# Fitting a minibinder to the helical face of RecX

The site on the regulatory protein RecX, from an unclassified Microbulbifer, posed a mixed chemical problem. A helix lined with leucines and alanines offered a greasy surface, bordered by arginines, a lysine and tyrosines. A binder had to cover the nonpolar middle while accommodating that charged and polar rim.

Target sequence: MPYSKQGISANFPQALLGAALALLARREYSRLELRRKLTGRFPDADFGALFEYLQRHNYQSDRRFAQVFVRSRVQRGQGPLRISRELQQRGIAGDLASGALTQAEVDWFAFAQEQLQRKYSVPIGAMPPDQRAKEYARRQRYLAYRGFPAEVIHWVLGDQ

Starting binder, 63 residues: MREEFRRRMARARTEPEAFQIYKDFYAALLREEGYDPDEEPPDLPESVAEEAFTLFEEFRRRL

Here is the predicted structure of the unmutated complex.
């Protein structure tokens, strides 16, 4: 008889598991994001038991979610401060968030320069002197909105 | 289409394999209903989720 080590018995409805797996079938979710999606439909469910089951079977992982999320947001041209804030909003903070950003192996200086060059074709230094300060501020605000740190912004714009 | 996924699930030996089949089936069911599988609908289609999960339960019952 094969020895089967039962994990912690799941004490949650089959419908909750089905709904959770349906969400996870489409993309990765953080634990917090998934709970928020499901709590309206299953307000009295044992989400602790659900997440123990999902994580034991590797259906859900905050680490994996963070890695996929960072890659997706980098593809959208976002900088690390915005990505970190959006991760925090989804329950991913501290070492897990910083680890995911580091693991992406993005040169944020080169990446910010690429985003700037895609948006603005004319270098600031090629503009009339009376327009340069205003354009610098405009481009600084653009990169800040995308979530690049001040150090990165100043470096990239100093090359303009 | 459903029968193909039932045969694939019946042959599945591991949970990661079964979960991948489940994901593929869910995507196929969404396309049948006219949804783009790459877009999350505003509400989960309960009938699609239930049908897809029923197939996954066939694997779980063998455990």
């Amino acid at each position: 008889m094969p020895y089967s080590k039962q994990g912690i018995s799941a004490n949650f409805p089959q419908a909750l598991l089905g709904a959770a797996l349906a969400l996870l079938a489409r993309r990765e979710y953080s634990r917090l994001e998934l709970r928020r999606k499901l709590t309206g439909r299953f307000p009295d469910a044992d989400f602790g038991a659900l997440f123990e089951y999902l994580q034991r079977h590797n259906y859900q992982s905050d680490r994996r979610f963070a890695q996929v999320f960072v890659r997706s947001r980098v593809q959208r041209g976002q900088g690390p401060l915005r990505i970190s804030r959006e991760l925090q909003q989804r329950g991913i903070a501290g070492d897990l968030a910083s680890g995911a950003l580091t693991q992406a192996e993005v040169d944020w200086f080169a990446f910010a320069q690429e985003q700037l060059q895609r948006k603005y074709s004319v270098p600031i230094g090629a503009m009339p002197p009376d327009q340069r300060a205003k354009e610098y501020a405009r481009r600084q605000r653009y990169l800040a909105y995308r979530g690049f740190p001040a150090e990165v912004i100043h470096w990239v714009l100093g090359d303009q | 289409m459903r029968e193909e996924f039932r045969r694939r699930m019946a042959r599945a030996r591991t949970e990661p394999e079964a979960f991948q089949i489940y994901k593929d089936f869910y995507a196929a069911l969404l396309r049948e209903e006219g949804y783009d599988p790459d877009e999350e609908p505003p509400d989960l289609p309960e009938s699609v989720a239930e049908e897809a999960f029923t197939l996954f339960e066939e694997f779980r019952r063998r455990l």

The binder met the site with its second and third helices and the loop between them. Each trial made replacements in the incumbent, the best design so far, and was compared with it. All structures and effects on binding were computed, with a structure prediction model judging each interface, and none was measured.

## The loop and the helices on either side

The first trial was E39H, at a binder loop position whose backbone hydrogen-bonded to target R26. Predicted binding was essentially unchanged, and the starting design stayed. Histidine kept the bond, as suits a contact made by the main chain, and binder L44 picked up packing against target A19.

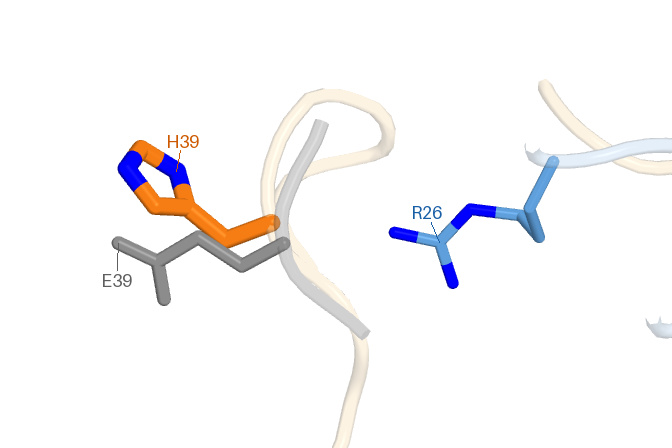
E39H beside target R26, with the old side chain gray, the new one orange and the target blue. Throughout, dashed lines are the polar contacts of just the one model drawn; the text counts only contacts that most of the models share.

Next came Y26Q+A49S. Binder Y26 had packed against target A22, A25 and R26, while binder A49 only grazed A22. The pair ranked level with the incumbent and was dropped. Glutamine made only glancing contact, serine stayed marginal, and binder E40 lost its salt bridge to target K37. Binder F19 now reached target A25, which may have offset some of the loss.

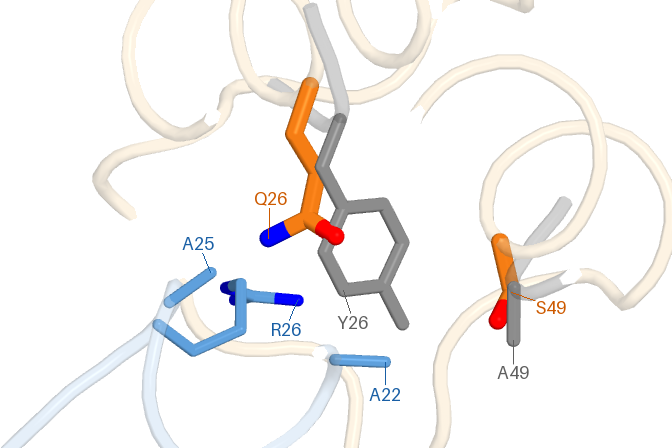
Y26Q+A49S with target A22, A25 and R26.

K23L+P41D+F53V touched both helices and the loop. Binder K23 had rested on target A25, P41 on target R26, and F53 on target Q14, L17, G18 and L21. The result was a poorer predicted binder, and the model could not place it with confidence. Shrinking a broad ring to valine was a plausible cause, though the other replacements could have contributed.

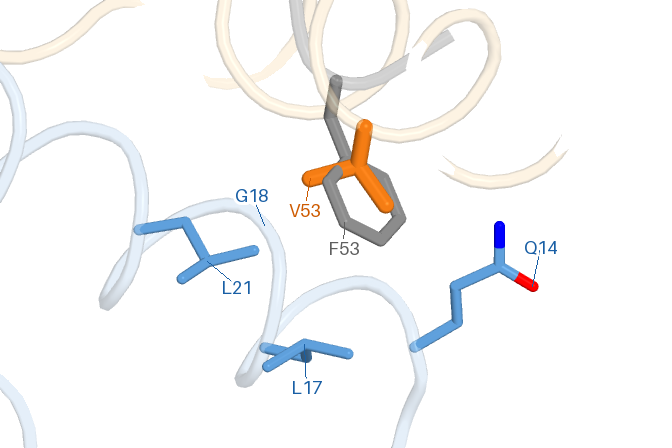
F53V with target Q14, L17, G18 and L21.

F19W enlarged a binder ring that lay against target L21, L24 and Y59. It was expected to help, and became the incumbent. Tryptophan held those contacts and extended to target A25, while binder L44 gained contact with target A19. The larger indole probably covered more of the nonpolar patch, including the room left by alanine's small side chain.

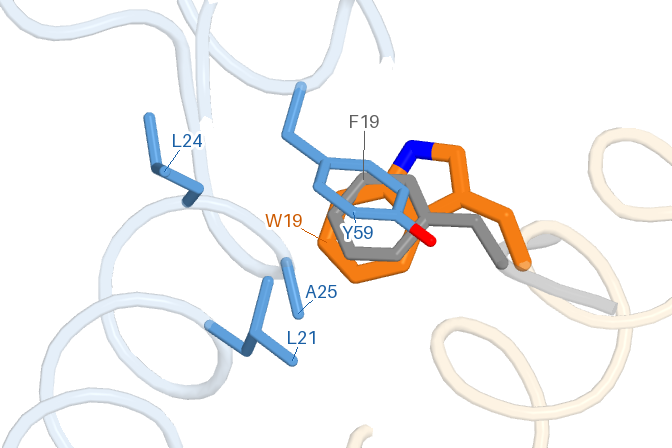
F19W with target L21, L24, A25 and Y59.

## The arginine rim and the third helix

Binder E40 had formed salt bridges with target R27 and K37 and a hydrogen bond with target Y29. When E40D shortened it by one carbon, the ranking hardly moved, and glutamate stayed. Aspartate lost these interactions and merely brushed target R26. They apparently added little, perhaps because water competes well for exposed charges.

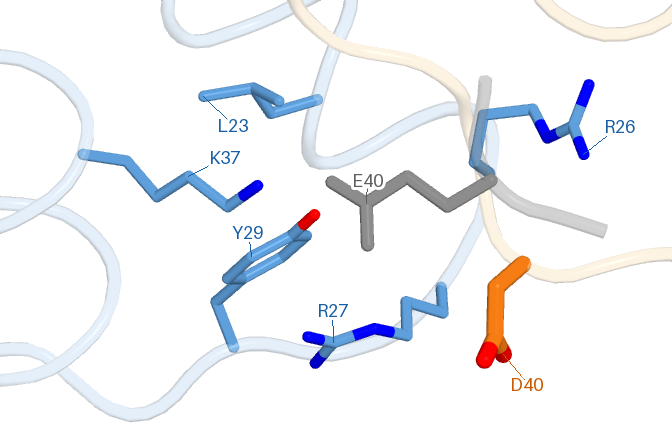
E40D with target L23, R26, R27, Y29 and K37.

E39R reversed the charge at the binder position whose backbone bonded to target R26. This design ranked higher and was carried forward. Arginine made the same backbone bond and nothing new, so the contacts did not explain the gain.

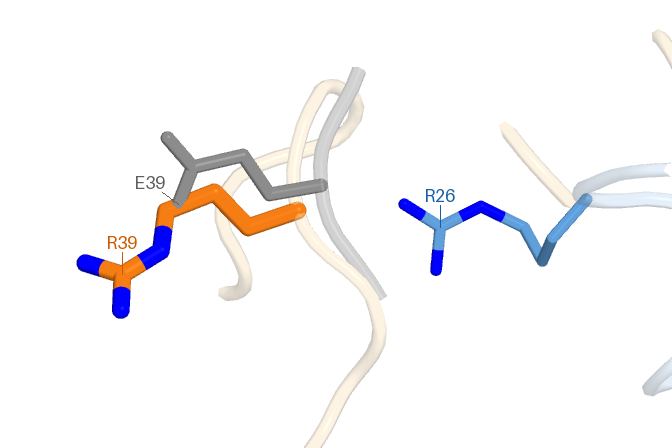
E39R beside target R26.

In P41A+E57M+R60K, binder P41 and E57 had been only in light contact with target R26 and Q14, respectively, and binder R60 had hydrogen-bonded to target Y53. Predicted binding improved, and all three were kept. Methionine packed against target Y3, lysine preserved the bond to Y53, and alanine remained peripheral, while binder L44 left target A19. A flexible, nonpolar side chain against a tyrosine ring was a likely benefit, but no trial isolated it.

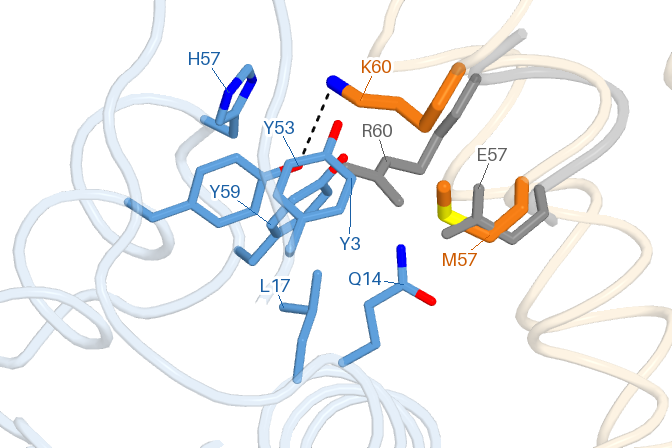
R60K and E57M with target Y3, Q14, L17, Y53, H57 and Y59.

F53Y added a hydroxyl to the binder ring lying on target Q14, L17, G18 and L21. It was expected to hurt, and phenylalanine stayed. Tyrosine packed on the same residues, but binder K60 switched its hydrogen bonding from target Y53 to H57 and Y59. The hydroxyl may have been costly to bury on this largely nonpolar surface, or may have nudged the helix.

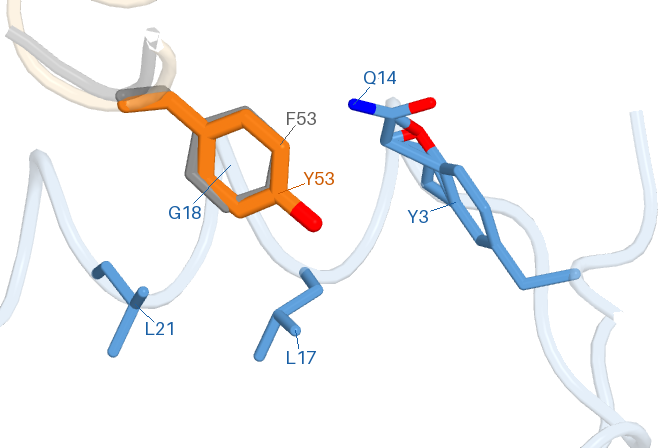
F53Y with target Y3, Q14, L17, G18 and L21.

## The aromatic core and its flanks

Y22W+P37A+L63Q came next. Binder Y22 had packed on target L21 and A25 and hydrogen-bonded to the backbone of target A22. The backbone of binder P37 had bonded to target R26, and binder L63 had no lasting contact. This variant ranked far lower, with no reliable docking arrangement. Tryptophan lacks tyrosine's hydroxyl and may have been too bulky here, although losing the proline could also have loosened the loop.

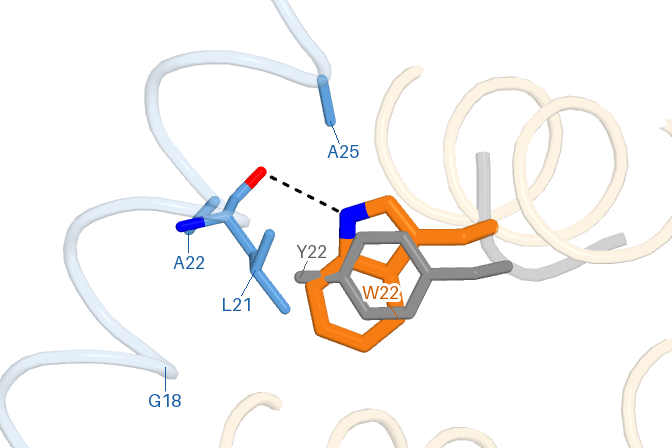
Y22W with target G18, L21, A22 and A25.

W19F+E40D+F53L made three binder side chains smaller. W19 had covered target L21, L24, A25 and Y59, E40 had paired with target R27, and F53 had spanned target Q14, L17, G18 and L21. Predicted binding was greatly reduced, and the set was discarded. F19 retained only L21 and Y59, L53 only G18, and D40 lost the salt bridge. Binder Y22 gained a bond to the backbone of target L21, while binder K60 lost its bond to target Y53. Since E40D alone had been neutral, reduced packing at the other two positions was the likelier cause.

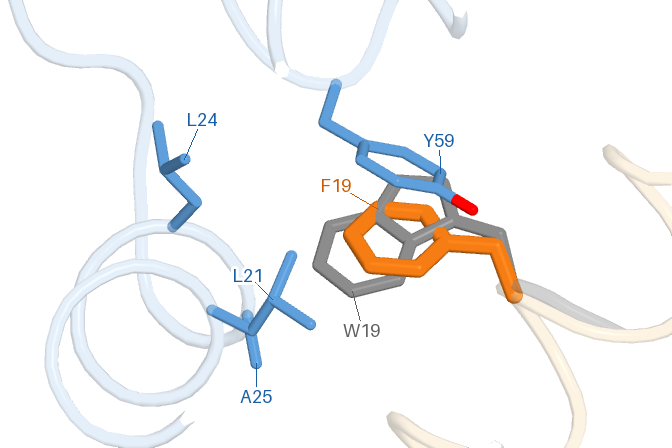
W19F with target L21, L24, A25 and Y59.

D24E+L44P changed binder D24, which had no persistent target contact, and binder L44, which by then leaned on target R26. The outcome was a better predicted binder and a new incumbent. E24 stayed off the interface, and proline still packed on R26. Proline might have stiffened the loop, and glutamate generally suits a helix better than aspartate, but the contacts revealed no cause.

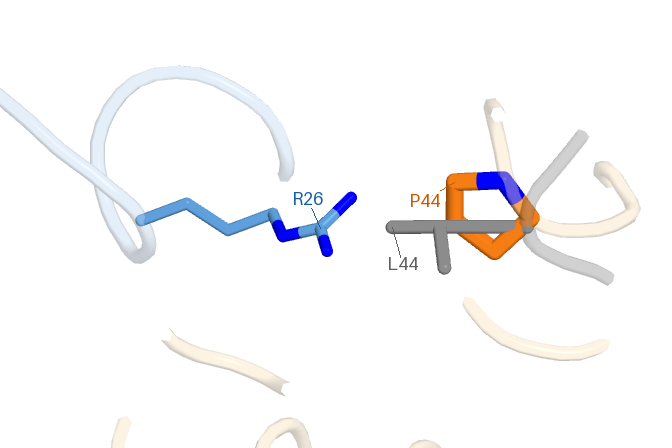
L44P beside target R26.

Binder E15 had hydrogen-bonded to and packed against target H57 and Y59, and the backbone of binder D36 had bonded to target R26. With E15F+D36E, the design was expected to be a weaker binder and was set aside. Phenylalanine kept only packing on H57, and E36 disengaged. Although binder K60 gained packing on target Y53, binder L30 and R39 lost hold of target R26, and binder E40 of target R27. Either the missing carboxylate at position 15 or the shifted loop could have been responsible.

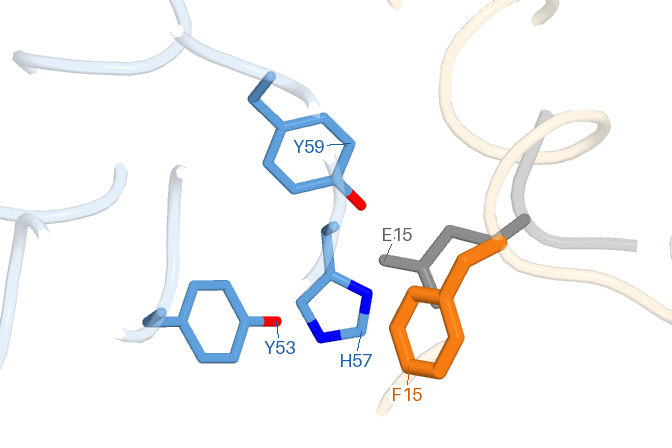
E15F with target Y53, H57 and Y59.

W19F+Y22G+K60R altered the binder's tryptophan on target L21, L24, A25 and Y59, its tyrosine on target L21, A22 and A25, and its lysine bonded to target Y53. It ranked much lower, and no binding mode was predicted with confidence. F19 and R60 had both been present in the starting design, which docked, so suspicion fell mainly on glycine. It removed the ring and hydroxyl together, and tends to destabilize helices.

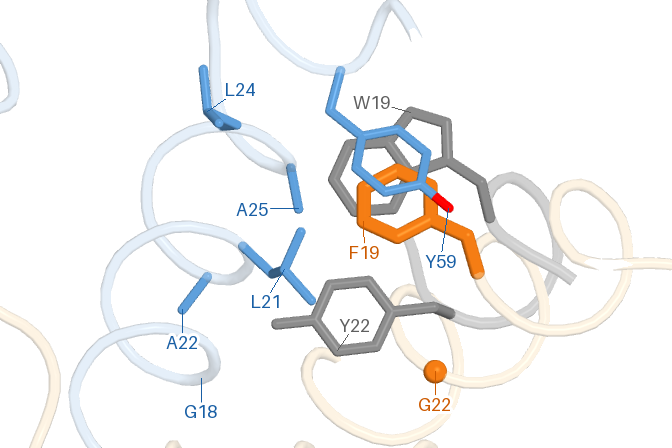
W19F and Y22G with target G18, L21, A22, L24, A25 and Y59.

## The second helix and the loop's charged edge

A18L enlarged a binder residue that made no regular contact with the target. The design ranked above the incumbent and replaced it. Leucine did not engage the target either. It may have improved packing within the binder, next to W19, but the interface contacts offered no explanation.

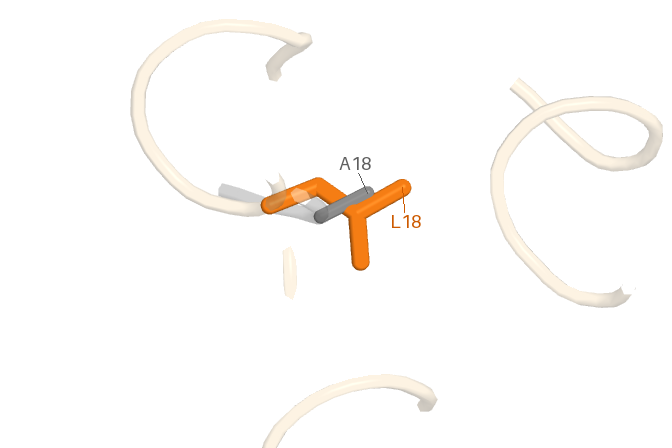
A18L, with no target residue close enough to be drawn.

P37L replaced the binder proline whose backbone bonded to target R26. Predicted binding stayed about the same, so proline remained. Leucine kept the bond and also packed on R26. Binder Y26, P44 and D43 gained contacts with target A25, A22 and K37, respectively, while binder D36 and R39 lost their bonds to R26 and binder E40 lost its salt bridge to target R27. The loop seemed to trade one set of contacts for a comparable one.

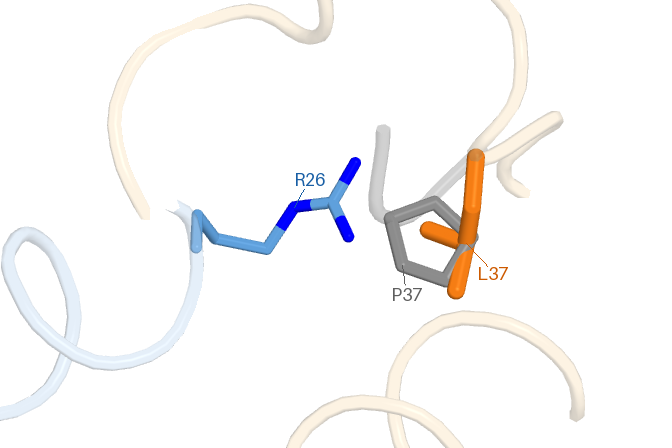
P37L beside target R26.

In Y22G+E40D+E46G, binder Y22 had again been engaged with target L21, A22 and A25. Binder E40 had paired with target R27, close to the like-charged target E33, and binder E46 had packed and paired with target R41. The combination was expected to hurt badly and was not kept. Neither glycine held a contact, though D40 still bridged to R27. Binder F53 slid from target Q14, L17 and G18 onto A22, and binder M57 reached target L17. That shift suggested the tyrosine had helped hold the core in register, though a second helical glycine may have added to the damage.

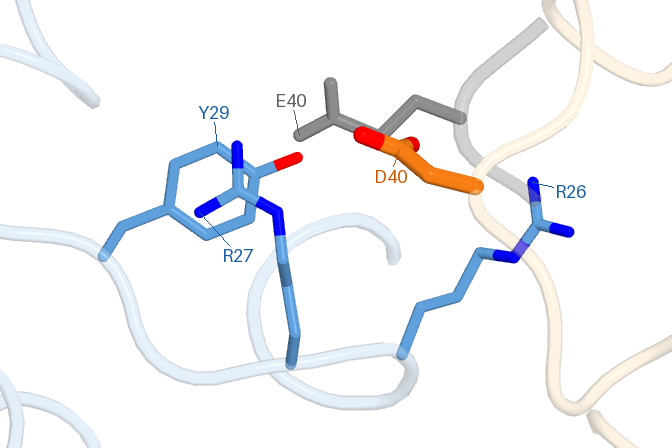
E40D with target R26, R27 and Y29.

L30V+R39A+E46K involved binder L30, packed on target R26; binder R39, bonded to R26 through its backbone; and binder E46, salt-bridged to target R41. It made no clear difference to predicted binding, and the incumbent stood. Valine lost contact, alanine kept the backbone bond, and lysine still packed on R41 despite the like charge. Binder Y26 gained contact with target A25 as binder W19 lost it. The E46 salt bridge thus looked dispensable, at least in this combination.

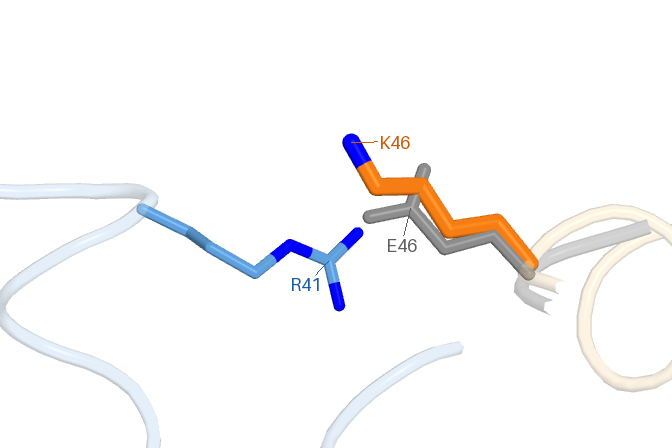
E46K beside target R41.

## What the RecX surface favored

The best design carried A18L+F19W+D24E+E39R+P41A+L44P+E57M+R60K. It ranked far higher than the start, and its interface was predicted with confidence.

Final sequence: MREEFRRRMARARTEPELWQIYKEFYAALLREEGYDPDREAPDPPESVAEEAFTLFMEFKRRL

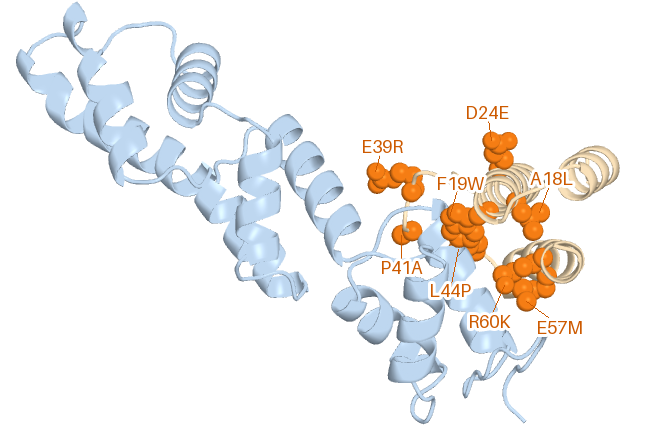
The final complex, with the target pale blue, the binder pale orange and side chains that differ from the start as orange spheres.

The predictions favored aromatic cover around target L21, supplied by binder W19, Y22, F53 and the untested F56. Tryptophan ranked above phenylalanine at position 19, and phenylalanine above tyrosine at 53. Every design that shrank F53 or replaced Y22 ranked lower, although each carried other replacements too.

At the polar edge, the favored design had binder E15 bonded to target H57 and Y59, binder K60 bonded to target Y53, and binder M57 against target Y3. The loop held target R26 largely through its backbone and tolerated varied side chains, with arginine preferred to glutamate at position 39. Binder L18 and the E24/P44 pair were also favored, without adding contacts.

Salt bridges to target R27, K37 and R41 seemed to matter less. The predictions argued most against thinning the aromatic core, putting glycine at binder position 22, or adding a hydroxyl at binder position 53.